Substitutions in a minibinder against Cys-tRNA(Pro)/Cys-tRNA(Cys) deacylase

The target was a Cys-tRNA(Pro)/Cys-tRNA(Cys) deacylase from Pseudomonadota, possibly a single domain of it: MAATRGTDQLTRAGVAFTLHPYNYDPGAEKIGMAAAEALGLDPHLALKCLMVQVDGRPACCVIPSDASLSMKKVAAAFGAKQAAMMLPAKAEKLTGYHTGGISPFGQRKAVPVALEVTVSTAEKVWINAGQRGLLLGIAPGDALTVSGGKAAALIA

The starting binder had 63 residues: SEEEEREVRLYGLAAMIHFRLHLRAVRKIAGGDPFFSPKTAIRNFRNFLDNFSLFLKAWKKRQ

In silico complex, binder last:
């Protein structure tokens, strides 16, 4: 079983999850959509982890791979006036993960997490485990509990 | 407006999710699960209250 800081966090929490390795395509335009295709998953339930800044403070948004963030909704979700995407280099440095392998779990520094509310009632979602080419499957309620995150409207 | 109707629905959904997670945390604590602490239950209850407040505000704007 592959071990990442993200899978270690879930293991310590005692929550059930499954691991789903796939062939990572570094040339894909949409990494999350490519992961869903490789694993035969509904791209709405294969989620992408996007690092943002809300009034200059870091935060983490987890949304369907087939969706885009609304910066207005992101700002509202974190009680902020403004939100913007975090630059990839900063996201890698902050989280301790590489782009295409960023997980909301086990980040180097804990940041506020929001999970798109419209998929938070699904039985299972797939989220990067903290390694390129590896997703984990987990119940959204467990993802919220372990990350200390909240369900919120985040997508356009 | 349609945006206001969507806000009512989504804030209501978020409130329900966090209320269920609050109750789950209370049950897990009572059952002795060492991962669940009073902080888990409190966080979810606070998130429930925040979203329920937003739900009520969105509902009033529709009326």
């Amino acid at each position: 079983m592959a071990a990442t800081r993200g899978t270690d966090q879930l293991t310590r929490a005692g929550v059930a999850f499954t691991l789903h390795p796939y062939n990572y395509d570094p040339g894909a335009e949409k990494i999350g959509m490519a992961a869903a295709e490789a694993l035969g998953l509904d791209p709405h339930l294969a989620l992408k982890c996007l690092m943002v800044q809300v009034d200059g403070r870091p935060a983490c948004c987890v949304i369907p791979s087939d969706a885009s963030l609304s910066m207005k909704k992101v700002a509202a979700a974190f009680g902020a006036k403004q939100a913007a995407m975090m630059l990839p280099a900063k996201a890698e440095k902050l989280t301790g993960y590489h782009t295409g392998g960023i997980s909301p779990f086990g980040q180097r520094k804990a940041v506020p997490v929001a999970l798109e509310v419209t998929v938070s009632t699904a039985e299972k979602v797939w989220i990067n485990a903290g390694q390129r080419g590896l997703l984990l499957g987990i119940a959204p309620g467990d993802a919220l509990t372990v990350s200390g995150g909240k369900a919120a409207a985040l997508i356009a | 407006s349609e945006e206001e109707e969507r806000e009512v629905r989504l804030y209501g959904l978020a409130a329900m999710i966090h209320f269920r997670l609050h109750l789950r945390a209370v049950r897990k604590i009572a059952g002795g699960d060492p991962f669940f602490s009073p902080k888990t239950a409190i966080r979810n209850f606070r998130n429930f209250l925040d979203n329920f407040s937003l739900f009520l505000k969105a509902w009033k704007k529709r009326q």

The site comprised helical target surface around V117 and D142–T145, together with a loop and strand running from G148 to A153. The binder faced it with its first helix, a connecting loop and part of its second helix. All structures and binding effects described here were computed, and none was measured. Each design was made from, and compared with, the best one so far, termed the reference. Substitutions always refer to the binder.

Design 1. L10D+I17N+R24H altered the first helix, where L10 had rested on target V117, I17 had lain against target T121 and A151, and R24 had formed a salt bridge with target D142. Predicted binding was greatly reduced, and the starting sequence remained the reference. No reliable complex emerged. Making nonpolar contacts polar while weakening a positive charge was probably costly, although the individual effects could not be separated.

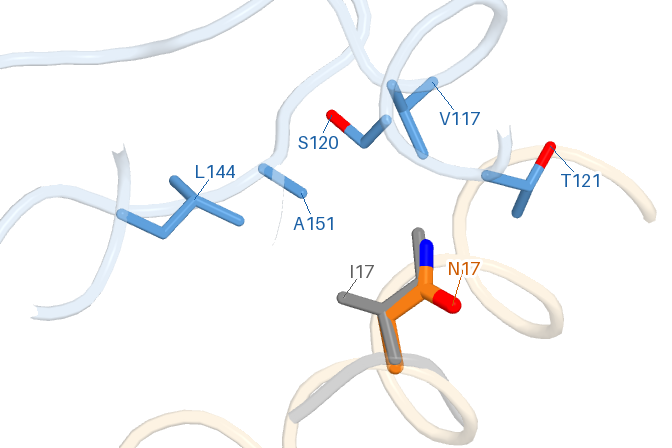
I17N overlaid on the reference pose near target V117, T121 and A151, with the old side chain gray, the new one orange and target residues blue. Only one of the repeated predictions is pictured each time, with dashes for its possible hydrogen bonds; the text goes by what most predictions agree on, which may be fewer bonds.

Design 2. L13Y replaced a leucine that sat against target V117 and T121. The substitution was expected to hurt considerably and was discarded. The binder could not be placed with confidence, which suggested that the space suited leucine better than a long, rigid ring ending in a hydroxyl.

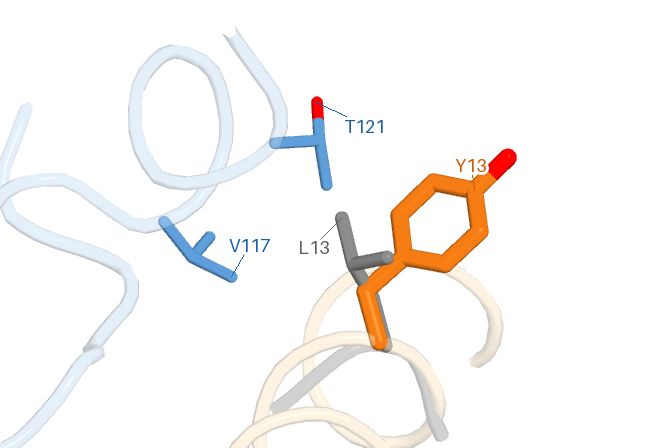
L13Y beside target V117 and T121.

Design 3. E3Y changed a glutamate near the start of the first helix that had no consistent target contact. Predicted binding was essentially unchanged, so the reference stood. The tyrosine only grazed target K72 and K73, apparently too lightly to matter, while binder N47 came to rest on target K150.

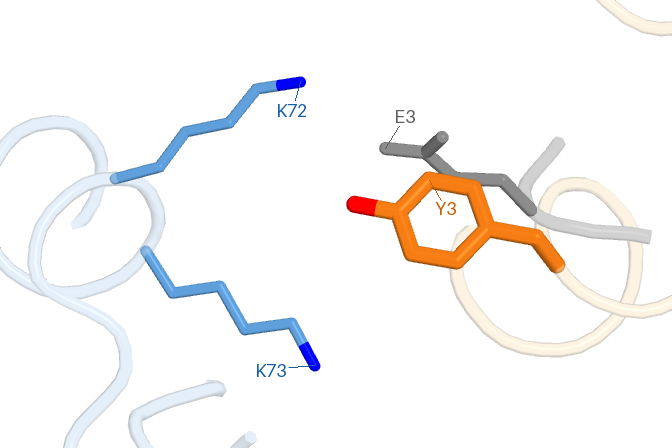
E3Y near target K72 and K73.

Design 4. L13A+R24K+F35W changed the leucine on target V117 and T121, the arginine paired with target D142, and a loop phenylalanine on target A13 and V146. The combination was expected to reduce affinity and was not kept. K24 preserved the salt bridge and W35 additionally reached target T145, but A13 of the binder scarcely met target V117. Lost packing at position 13 was a plausible cause, though it was not isolated.

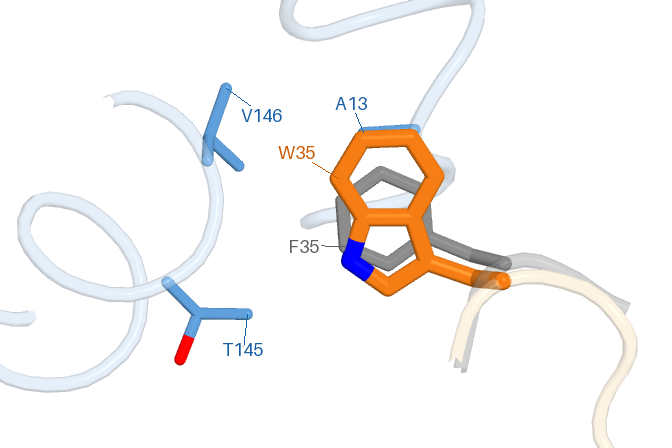
F35W with target A13, T145 and V146.

Design 5. In L21I+R43K+N51E, the original leucine had touched target G141 and L144, the arginine had lain on target G148, and the asparagine had brushed target A151. Predicted binding fell sharply, and the design was dropped. I21 retained only target L144, and binder F36 left target T145. However, K43 hydrogen-bonded to the target G148 backbone and E51 paired with target K150, so the contacts did not readily explain so large a loss.

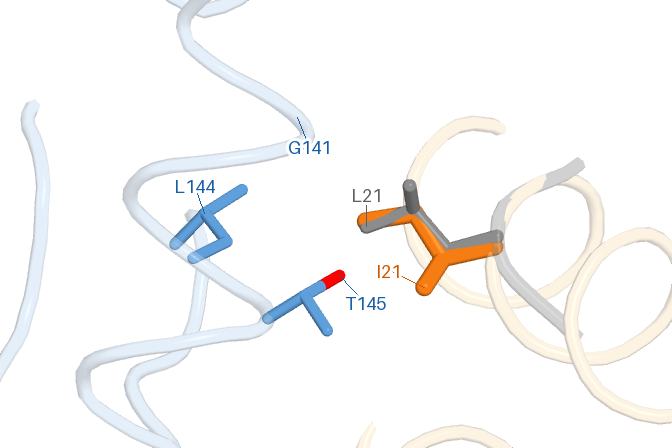
L21I with target G141, L144 and T145.

Design 6. L10D+L21K+T40N replaced the leucines on target V117 and on target G141 and L144, along with a threonine in marginal contact with target T145. This set was expected to hurt badly and was rejected. No dependable binding pose was found. Charged groups are costly to bury against nonpolar surface, which may have applied at either leucine position.

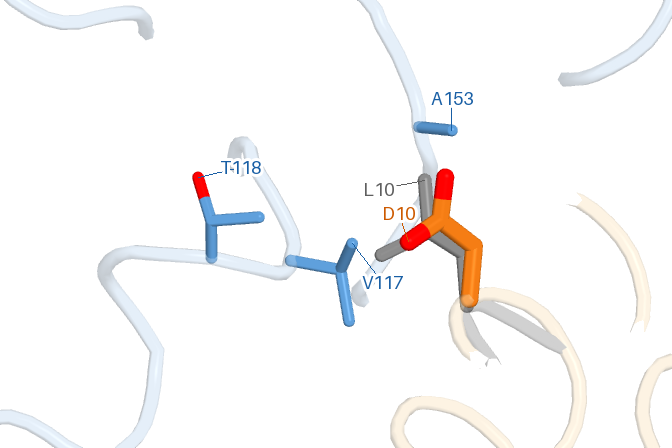
L10D overlaid on the reference pose near target V117, T118 and A153.

Design 7. R24K alone exchanged the arginine that paired with target D142. It was expected to enhance affinity, and this design became the reference. Lysine kept the salt bridge. Elsewhere, binder E3 paired with target K73, L10 reached target T118 and A14 met target V117, while L21 left target G141. The shorter cation may have let the helix settle more favorably, and the loss in design 4 now appeared to involve the accompanying substitutions.

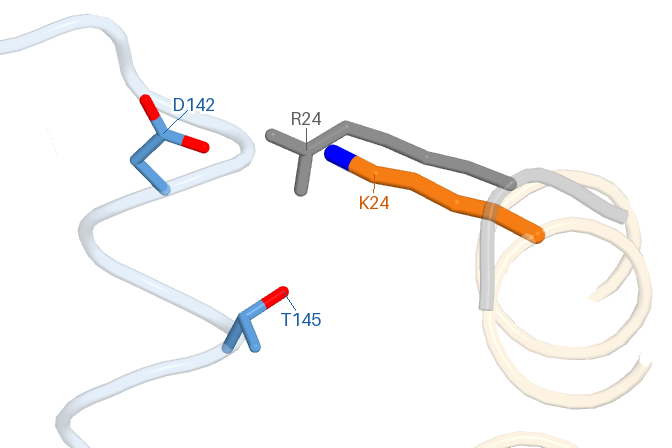
R24K beside target D142 and T145.

Design 8. D50V replaced a second-helix aspartate that formed a salt bridge with target K150 in the new reference. Predicted binding was much reduced, so aspartate stayed. The model yielded no trustworthy pose. Valine could not complement the lysine's charge, and its branched side chain may also have weakened the helix.

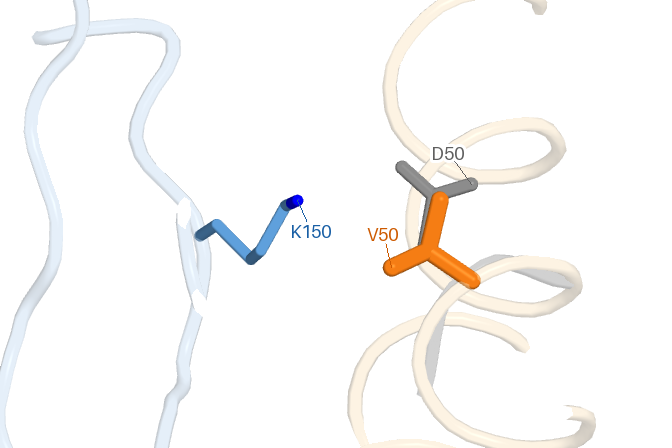
D50V overlaid on the reference pose beside target K150.

Design 9. H18F changed a histidine that lay against target K150 and A151 and hydrogen-bonded to the A151 backbone. A large reduction in affinity was expected, and the substitution was set aside. The binder's placement became uncertain, probably because phenylalanine added bulk at the strand edge while offering no side-chain hydrogen bond.

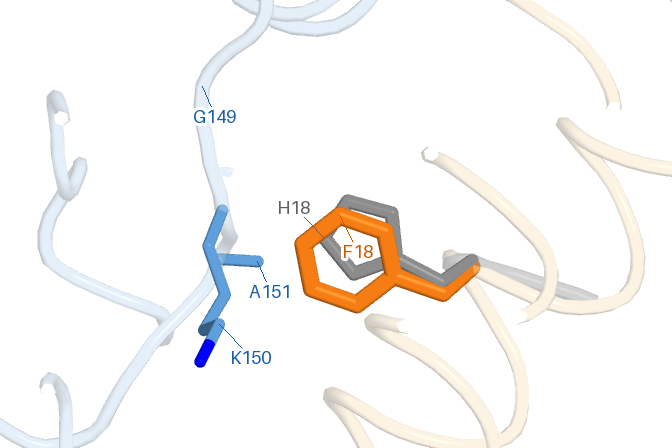
H18F overlaid on the reference pose near target G149, K150 and A151.

Design 10. E3F replaced the glutamate that now paired with target K73. It was expected to hurt severely and was not adopted. Phenylalanine found no lasting contact, and the packing of binder L10 on target T118, A14 on target V117 and H18 on target A151 disappeared. The salt bridge may have steadied this particular pose, which would explain why tyrosine had been tolerated earlier, when there was no bridge to lose.

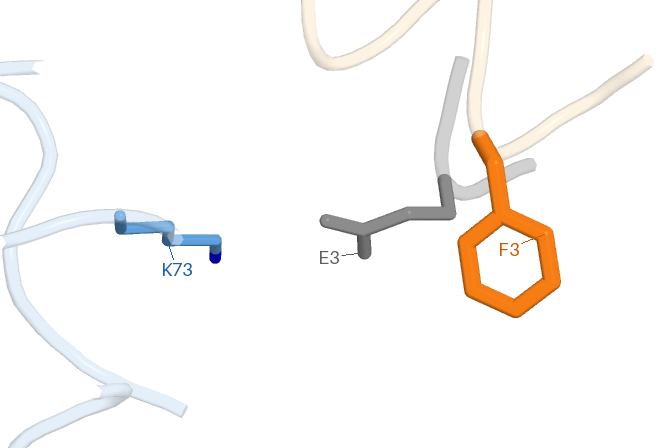
E3F near target K73.

Design 11. H18N returned to the histidine on target K150 and A151. Predicted binding was improved, and the design, carrying H18N+R24K, became the reference. Asparagine kept the hydrogen bond to the target A151 backbone, and binder R43 gained one to the target G148 backbone, although L10 and A14 lost some packing. Together with design 9, this suggested that a compact polar group mattered more here than a ring.

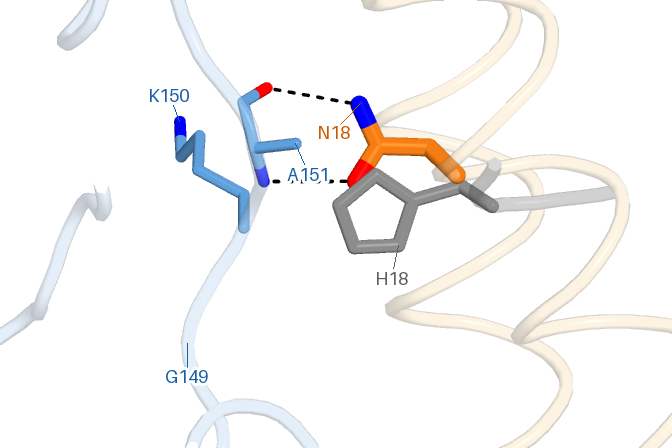
H18N with target G149, K150 and A151.

Design 12. F35N changed the loop phenylalanine that covered target A13, T145 and V146. It was expected to reduce affinity, and phenylalanine was retained. Asparagine made no persistent contact, presumably being too short and polar for this largely nonpolar patch.

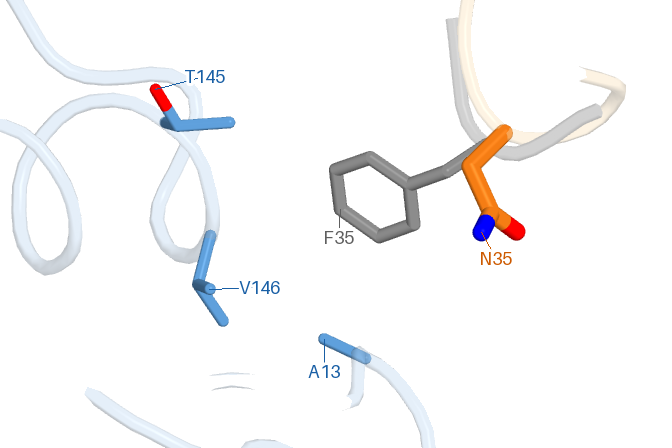
F35N near target A13, T145 and V146.

Design 13. R20P replaced a first-helix arginine that had no regular contact with the target. Predicted binding was strongly reduced, leaving the reference in place. Proline made no steady contact either, and the gains elsewhere, binder L10 on target A153 and N51 on the target A151 backbone, did not explain the loss. Lacking a backbone NH, proline probably strained the helix between I17 and L21.

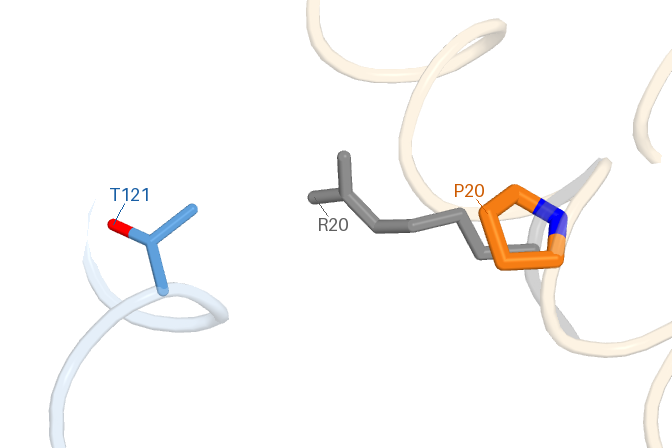
R20P near target T121.

Design 14. A14I enlarged an alanine that rested on target V117. The substitution was expected to hurt markedly and went no further. No credible pose remained, suggesting that the helix approached the target too closely here to admit a branched side chain.

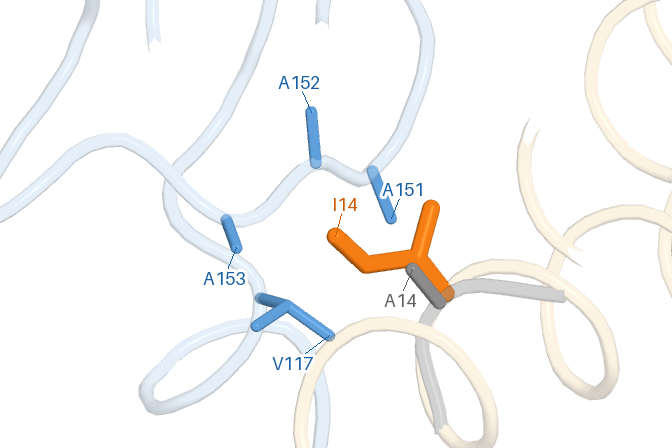
A14I overlaid on the reference pose among target V117, A151, A152 and A153.

Design 15. I17Y+R43K+L54A changed the isoleucine on target S120, T121 and A151, the arginine bonded to the target G148 backbone, and a leucine on target A76. Predicted binding was far weaker, and none of the substitutions was carried forward. The complex could not be modelled reliably. Crowding by tyrosine and lost packing at position 54 were both possible, but neither was tested alone.

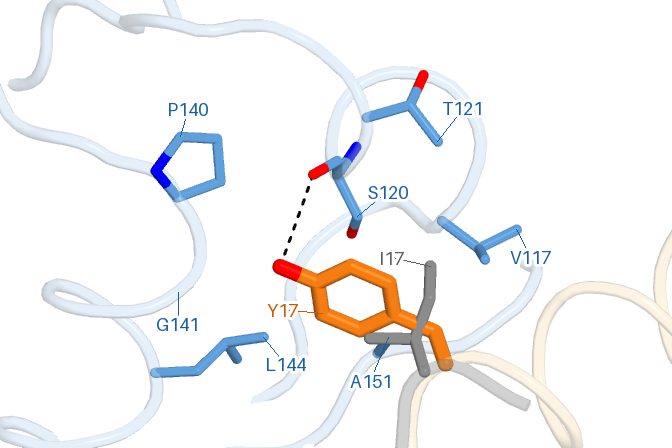
I17Y among target V117, S120, T121, L144 and A151.

Design 16. R43Y replaced the arginine that lay on target G148 and hydrogen-bonded to its backbone. It was expected neither to help nor to hurt appreciably, and arginine was kept. Tyrosine only skimmed target P112, G148 and K150, and binder F35 left target A13. The hydrogen bond therefore seemed to contribute little.

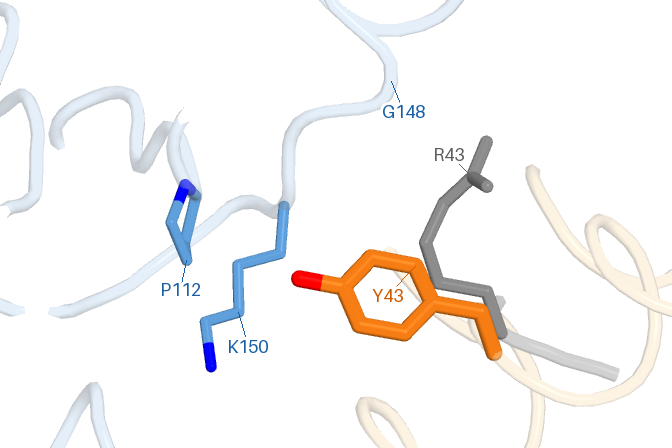
R43Y near target P112, G148 and K150.

Design 17. M16I+F35L+N51E changed a methionine with no stable target contact, the phenylalanine on target A13, T145 and V146, and an asparagine that grazed target A151 and A152. The combination was expected to help, and all three substitutions entered the reference. I16 stayed clear of the target, L35 still covered target A13 and T145, and E51 paired with target K150 while resting on target A152. Binder L10 also reached target A153. The salt bridge was a plausible contributor, but it had also formed in the much weaker design 5, and no single substitution could be credited.

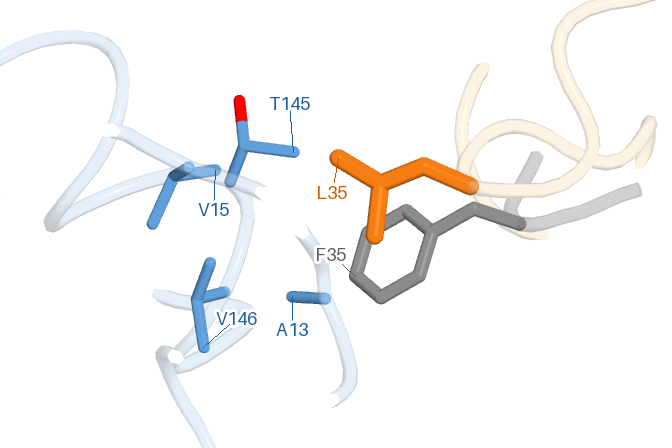
F35L with target A13, V15, T145 and V146.

Design 18. R43Y was applied to the updated reference, in which the arginine still packed and hydrogen-bonded at target G148. Predicted binding was again about the same, and the reference was retained. Tyrosine made only glancing contact with target G148. Binder K24 gained a hydrogen bond to target T145 and E51 packed against target K150, while L10 left target A153. These shifts may have balanced out.

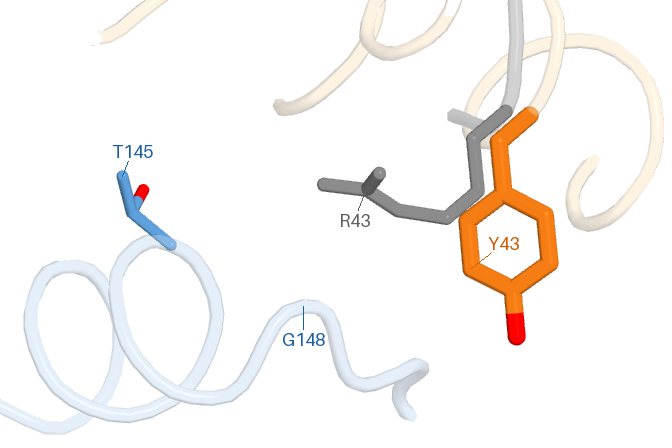
R43Y near target T145 and G148.

The best overall was design 17, which carried M16I+H18N+R24K+F35L+N51E. Its interface was modelled with confidence, and its predicted binding was greatly improved over the start: SEEEEREVRLYGLAAIINFRLHLKAVRKIAGGDPLFSPKTAIRNFRNFLDEFSLFLKAWKKRQ

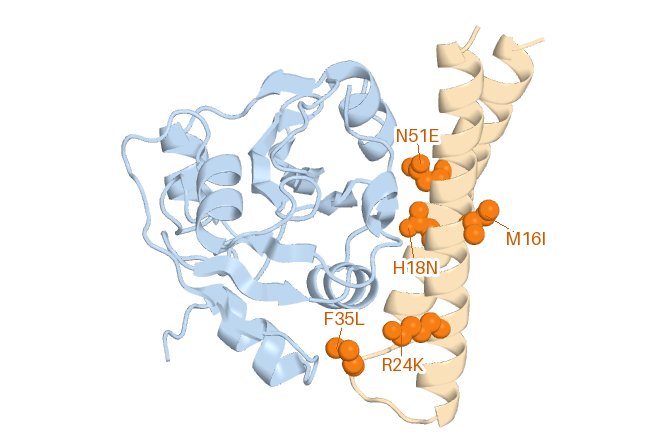
The whole final complex, with the target pale blue, the binder pale orange and side chains differing from the start as orange spheres.

Taken together, the predictions favored a closely fitted nonpolar face on the binder's first helix. L13 and a small A14 met target V117, I17 lay on target S120, T121 and A151, L21 covered target L144, and L10 and Y11 met target A153. The evidence for positions 10, 17 and 21 came only from combined substitutions. In the loop, a hydrophobic residue was preferred at position 35, facing target A13 and T145.

The favored polar contacts were a compact hydrogen-bonding side chain at position 18 for the target A151 backbone, lysine at position 24 for target D142, and acidic residues near target K150, with D50 supported directly and E51 only in combination. Position 43 tolerated tyrosine in place of arginine, and position 3 appeared to depend on context. The predictions argued against added bulk at positions 13 and 14, phenylalanine at 3 or 18, asparagine at 35, valine at 50, proline within the first helix and, more tentatively, charges on its nonpolar face.